Editing a minibinder against a class II cytochrome c from Magnetococcus

Target cytochrome sequence: MKQFKLLGVAMLVSGMLSAGMAQAADVDAVIQQRKGVMGIIGANMGFMGCTLKGACDAGPKVTLKQAQSLAFAASISLATFAENVKGASVKTTASPKIWDDWASYKKGMQIMEERALDLVDAVKSGDKGSMGAAMKGLGETCKGCHDNYREK

Starting minibinder, 68 residues: SAMARALVQHLVAVDPQNPNFREVGAAFEATGGLDDRPTIAVIRSRLARITDPDDRRILRPLLDFLAN

Here is the predicted structure of the unmutated complex.
């Protein structure tokens, strides 16, 4: 009889623990989603830079796919920041200023998306001057956000 | 390809309750996650039915990537 009651208590405790772990996993998943999206942007910035320097030649089809994946990641990046999630076990460098200054953060991310679409157009055209201009604009938005909204 | 799978996974994860994103994800998985003509045709048909301007803005570069 005591073992059955102890098992019942353990099940209730396990249930509460599972609910807590599920909430922590949901918060961690949001942080991992942000990191994944930013990782796609960063990797393709590197590929574009490599191409413009003449150090890489993935060909026009792959280069266009790189720009298009960057533009898609930019288009969903703001949504990954929509909630200021708390209690993550995964380390994040996102500053609380993002949510204190949401209108400015949102504007910066919208500009980044616009510059990414300019890059796609430039790659379609094959004009390296236009690609360089779009990359400069993207780099400026990346630096602006990192300087103001990323903690060490 | 690995990038196509990653992009579709991010689409679904960014708004798991969005029926338009879930339907695109389901179509991608139903064709084996391949960047091929039948998959692109199914996904392109779904984009044509989607009227939400924010959803179309997000989905358009993904579909261009898959079609390229």

The site was a helical surface of the cytochrome, with Phe72, Ile40 and Ile76 forming a hydrophobic patch bordered by Gln33, Lys65, Gln68 and Glu113. The binder lay across it using mainly helices 1 and 4. All structures and changes in binding described here were computed, not measured. Each mutant was made from, and compared with, the best design so far, called the reference.

1. V14Y/D35E changed Val14 in helix 1, which touched target Ile76 and Ala79, and loop residue Asp35, which formed a salt bridge with target Lys65. Applied to the reference, the pair was predicted to disfavor binding strongly. No reliable pose emerged. Tyrosine may have been too bulky for the valine's space, though the longer acid could also have contributed.

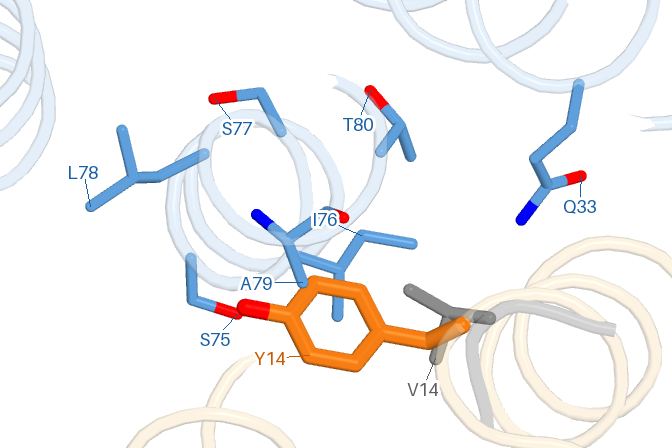
V14Y overlaid on the reference pose near target Ile76, Ala79 and Thr80, with the old side chain gray, the new one orange and target residues blue. Only one of the repeated predictions is pictured each time, with dashes for its possible hydrogen bonds; the text goes by what most predictions agree on, which may be fewer bonds.

2. A2P/H10F/P61H changed Ala2, which had no steady contact; His10 in helix 1, which hydrogen-bonded to target Gln33 and lay against Gly36 and Val37; and Pro61 in helix 4, which rested on target Ala71 and Phe72. In the model, these edits strongly favored binding, and the mutant became the reference. Phe10 gave up the hydrogen bonds but reached target Ile40. His61 added packing against target Ser75 and Leu117 and a hydrogen bond to Glu113. Binder Ala13 and Asp64 gained backbone hydrogen bonds to the target, while binder Asn68 lost contacts. Fuller coverage by both helices probably helped, but no single edit can take the credit.

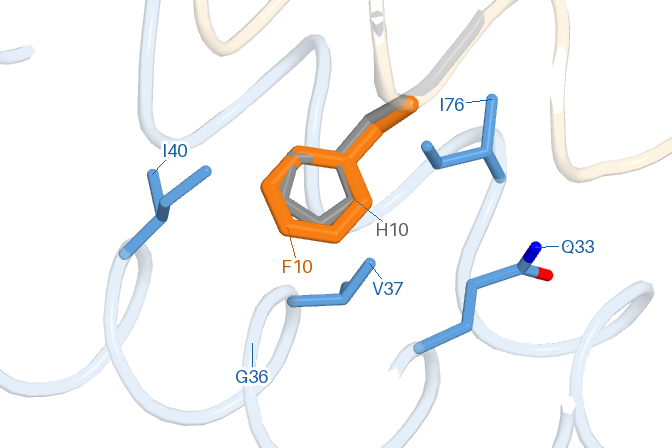
H10F beside target Gln33, Gly36, Val37 and Ile40.

3. A13S/H61K altered Ala13 in helix 1, which had a backbone hydrogen bond with target Gln33, and His61, which spanned target Phe72, Leu117 and Glu113. Of the two designs, the reference was by far the better predicted binder. The mutant could not be placed with confidence. Lysine might have paired with target Glu113, but perhaps a flexible chain could not replace the ring's packing.

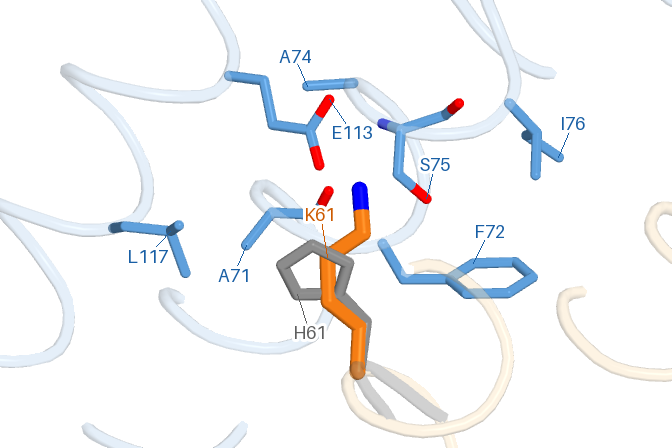
H61K overlaid on the reference pose near target Phe72, Glu113 and Leu117.

4. Q9R/R60E changed residues in helices 1 and 4 that had no steady target contact. Predicted binding moved neither up nor down appreciably, and the reference stayed. Neither new side chain engaged the target. Binder Asp64 gained a hydrogen bond to target Gln68 and a salt bridge to Lys124, while binder Phe10 lost touch with target Gln33.

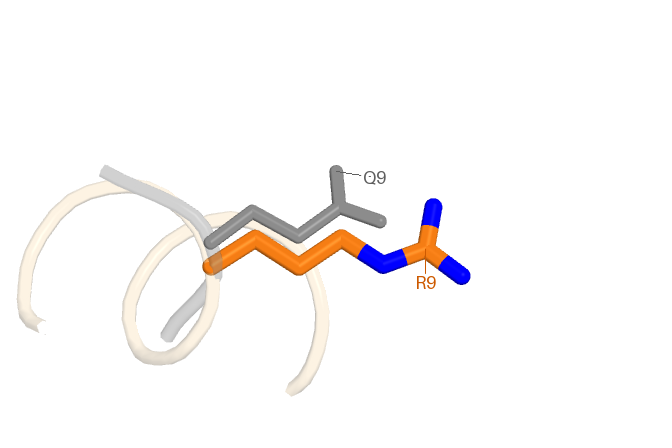
Q9R, with no target residue close enough to draw.

5. I58R/L66M replaced two helix 4 residues: Ile58, seated against target Ser75 and Ile76, and Leu66, which grazed target Lys65. With these edits, modelled binding weakened sharply. Arg58 kept the same neighbors and added a hydrogen bond to the backbone of target Ser75, and Met66 stayed peripheral. The contacts do not explain the loss, though partly burying a charge beside an isoleucine could be costly.

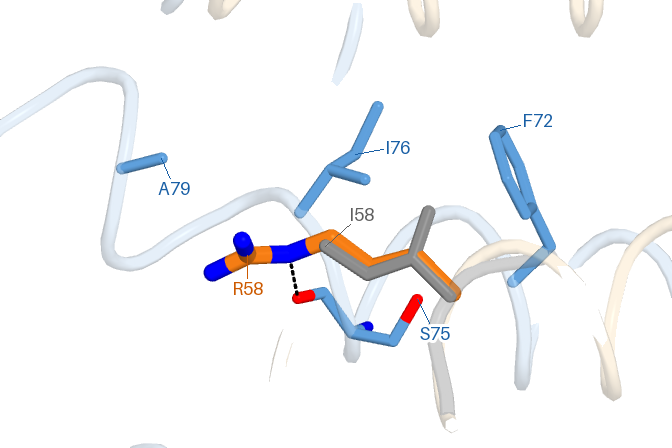
I58R beside target Phe72, Ser75, Ile76 and Ala79.

6. D15Y/V42A changed Asp15, in the loop after helix 1, and Val42 in helix 3, neither in steady contact with the target. The mutant showed a predicted gain in affinity and became the reference. Tyr15 lay against target Ile76 and Ala79, while Ala42 stayed out of the interface. Binder Leu7, Ala13 and Val14 picked up packing against target Ile40, Gln33 and Thr80, respectively. An aromatic ring extending the hydrophobic contact is the likelier explanation, although the edits were not separated.

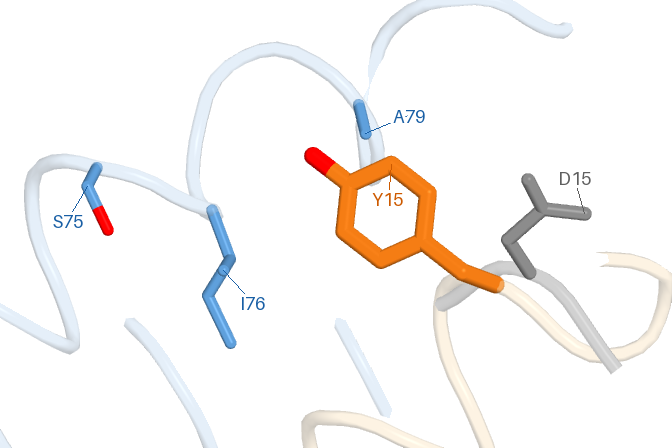
D15Y beside target Ser75, Ile76 and Ala79.

7. F10H/I58M restored histidine in place of Phe10, which covered target Gln33, Gly36, Val37 and Ile40, and replaced Ile58 against target Ser75 and Ile76. Applied to the reference, the pair disfavored binding in the model. His10 no longer touched target Gln33. Met58 kept the isoleucine's partners, but nearby His61 lost target Ala71 and Ser75. Either a more polar ring at 10 or looser seating of helix 4 could account for the decline.

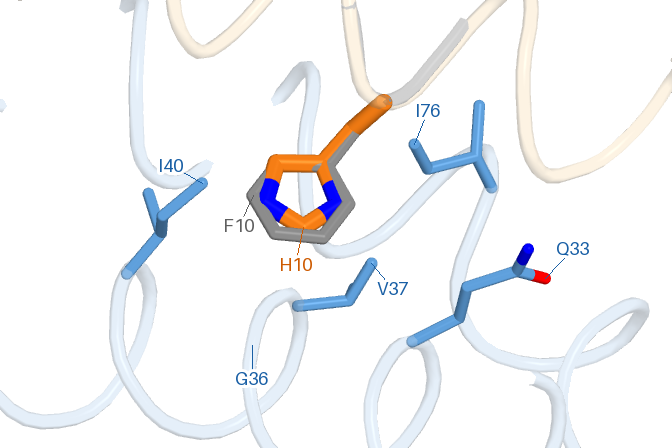
F10H beside target Gln33, Gly36, Val37 and Ile40.

8. P53E/H61P changed Pro53, which had no steady contact early in helix 4, and reverted His61, which was packed around target Phe72 and bonded to Glu113. These edits were computed to disfavor binding heavily. Glu53 found no partner, and Pro61 touched only target Phe72. Binder Arg57 lost its packing against target Glu113, and binder Ile58 came away from target Ser75 and Ile76. This suggests that His61 helped seat the surrounding stretch of helix.

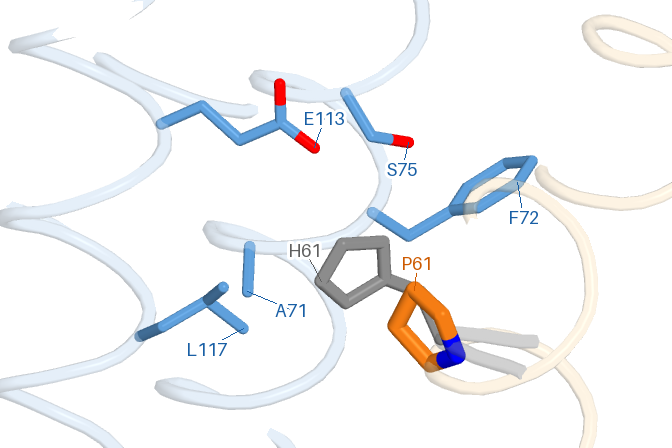
H61P beside target Ala71, Phe72, Ser75, Glu113 and Leu117.

9. L11F/V14Q altered two helix 1 residues: Leu11, against target Phe72, and Val14, against target Ala79 and Thr80. Between reference and mutant, the prediction favored the reference by a wide margin. There was no dependable pose to inspect. As in the first mutant, a larger side chain had replaced Val14, so crowding is plausible there, as it is at position 11.

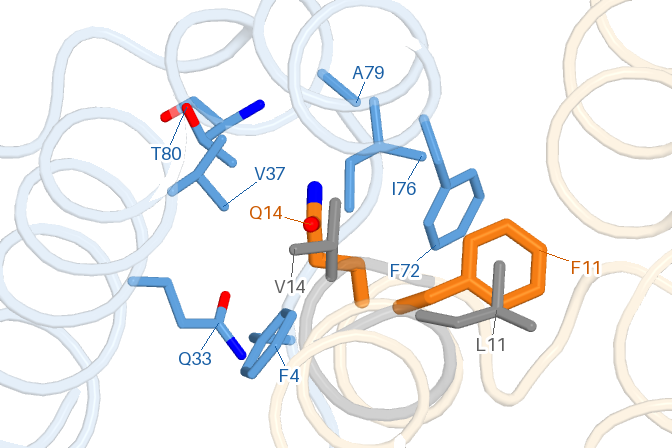
L11F/V14Q near target Phe72, Ile76, Ala79 and Thr80.

10. Y15L/F65H replaced Tyr15, against target Ile76 and Ala79, and Phe65 in helix 4, which lay along target Lys65 and Gln68 and had a backbone hydrogen bond with that lysine. Modelled binding moved steeply downward, and the bound arrangement was uncertain. Large rings can cover flat patches and the aliphatic stems of polar residues, and either smaller replacement may have lost that coverage.

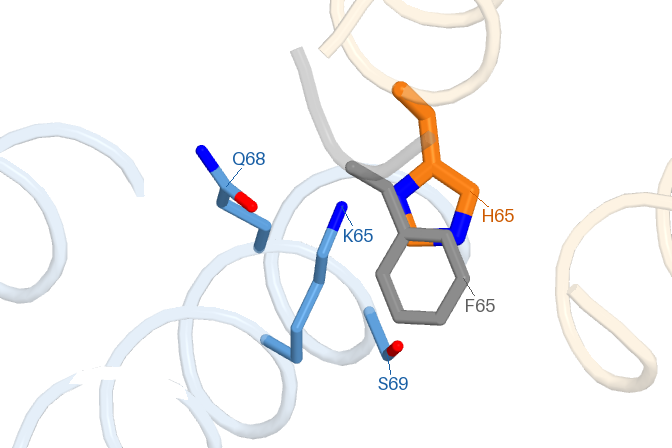
F65H beside target Lys65, Gln68 and Ser69.

11. L7V/F10M changed Leu7 in helix 1, which touched target Ile40, Ser69 and Phe72, and Phe10, which stretched from target Gln33 to Ile40. With this pair, predicted binding weakened greatly. Val7 reached only target Phe72 and Met10 lost target Gln33, although binder His61 gained packing against target Glu113. Valine was probably too short to bridge the two target helices, and losing the ring may have added to the cost.

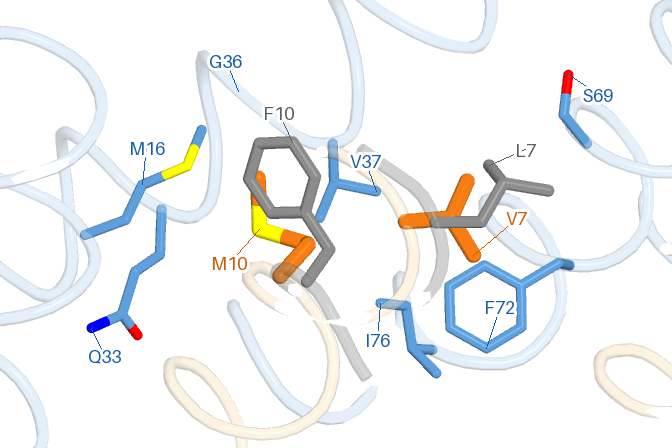
L7V/F10M near target Gln33, Val37, Ser69 and Phe72.

12. A13L/L66F enlarged two edge residues: Ala13, which met target Gln33 through packing and a backbone hydrogen bond, and Leu66, which brushed target Lys65. The binder showed a computed gain in affinity, and both edits were carried forward. Leu13 rested on target Gln33 without the hydrogen bond, and Phe66 remained marginal. Binder Asp64 gained packing and a hydrogen bond with target Gln68, plus a salt bridge to Lys124. Those polar bonds had appeared in mutant 4 without benefit, so better edge packing may have mattered more.

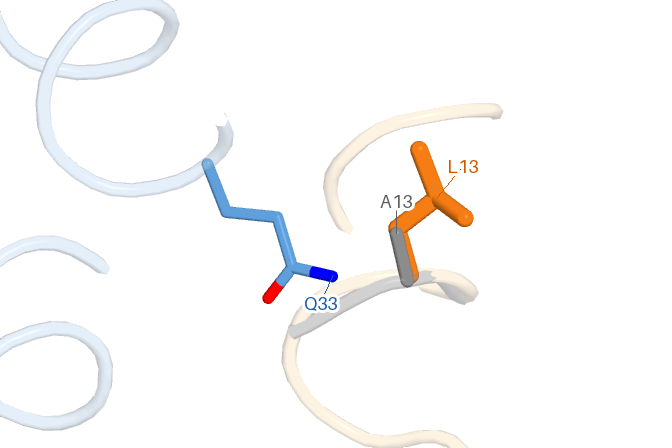
A13L beside target Gln33.

13. L13A/I58L/H61F changed Leu13 against target Gln33, Ile58 against target Ser75 and Ile76, and His61, the hydrogen-bond partner of target Glu113. Applied to the reference, the set strongly disfavored predicted binding. Ala13 kept its contact, but Leu58 and Phe61 both lost target Ser75, and the bond to Glu113 disappeared. Binder Leu7, Arg57 and Asp64 also lost packing. A ring alone may not suffice at 61, and isoleucine's branching may matter at 58.

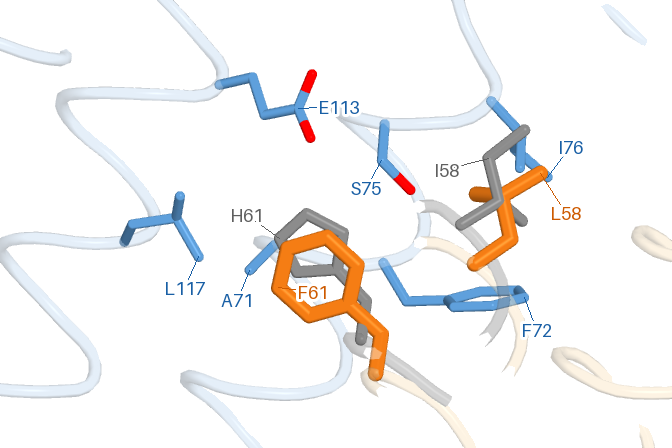
I58L/H61F near target Phe72, Ser75, Ile76 and Glu113.

14. I58M/F65E/F66L changed three helix 4 residues: Ile58 against target Ser75 and Ile76, Phe65 along target Lys65 and Gln68, and Phe66, just within reach of that lysine. These edits were predicted to disfavor binding severely, and no trustworthy pose remained. Any attraction between Glu65 and target Lys65 apparently failed to offset the removal of two rings and the change at 58.

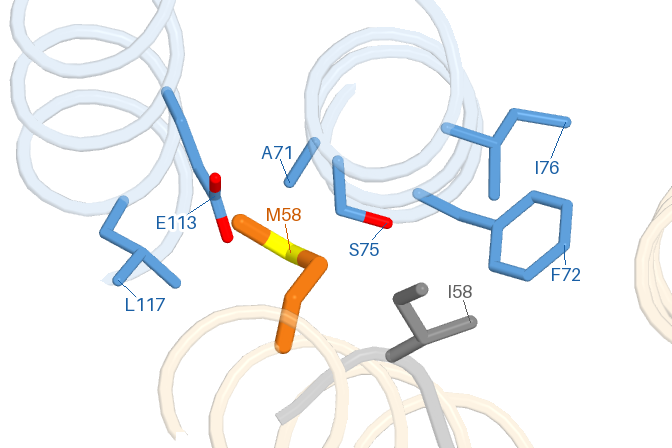
I58M overlaid on the reference pose near target Phe72, Ser75 and Ile76.

15. L11Y/L62K replaced two leucines that met target Phe72 from helices 1 and 4. Of the two designs, the reference was expected to bind far better. The mutant had no well-defined position on the target. A bulky phenol and a charged amine were probably poor substitutes at the hydrophobic center of the interface.

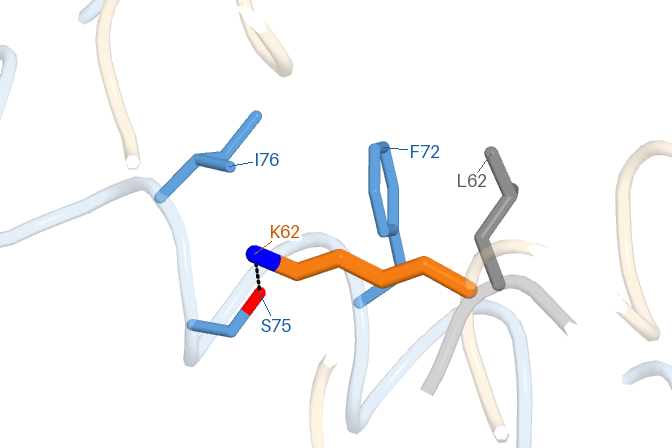
L62K beside target Phe72, Ser75 and Ile76.

16. L7Q/F65K replaced Leu7, against target Ile40, Ser69 and Phe72, and Phe65, along target Lys65 and Gln68. Per the model, binding moved far downward, again without a reliable pose. Glutamine would bring an amide into largely nonpolar surroundings, and the new lysine would face a like charge, so either could be responsible.

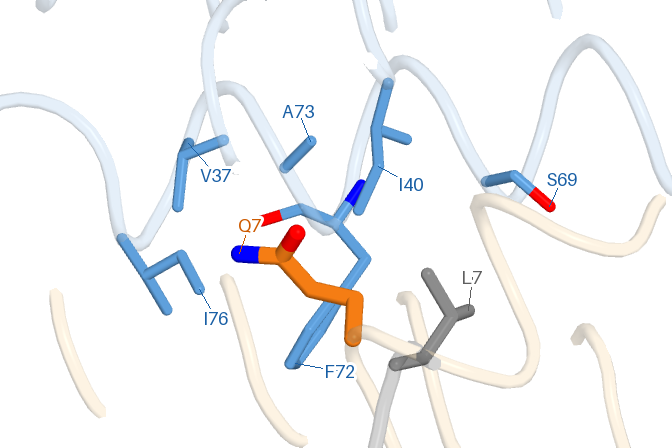
L7Q overlaid on the reference pose near target Ile40, Ser69 and Phe72.

The best design was mutant 12, which carried A2P/H10F/P61H, D15Y/V42A and A13L/L66F. It was predicted to bind far better than the start, with a confidently modelled interface.

Final sequence: SPMARALVQFLVLVYPQNPNFREVGAAFEATGGLDDRPTIAAIRSRLARITDPDDRRILRHLLDFFAN

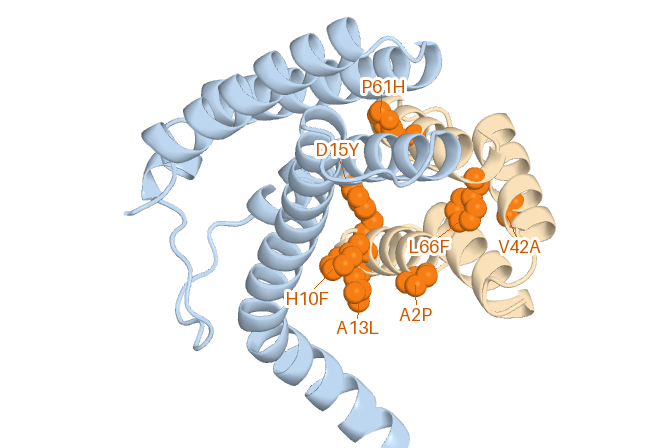
The final complex, with the target pale blue, the binder pale orange and side chains that differ from the start as orange spheres.

The predictions favor an aliphatic core around target Phe72 and Ile76, supplied by binder Leu7, Leu11, Ile58 and Leu62, with a compact Val14 alongside. Around that core they favor aromatic rings: Phe10 over target Gly36, Val37 and Ile40, Tyr15 against target Ile76 and Ala79, and Phe65 along target Lys65 and Gln68. At binder position 61 they favor histidine, which both packed and hydrogen-bonded to target Glu113. At the rim, binder Arg57 and Asp64 paired with target Glu113 and Lys124, and larger hydrophobic residues at binder positions 13 and 66 were favored together.

The predictions argue against putting charged or polar groups in the core, shortening Leu7, enlarging Leu11 or Val14, and replacing Ile58, His61 or Phe65. Because every mutant combined edits, each of these single-position preferences remains an inference.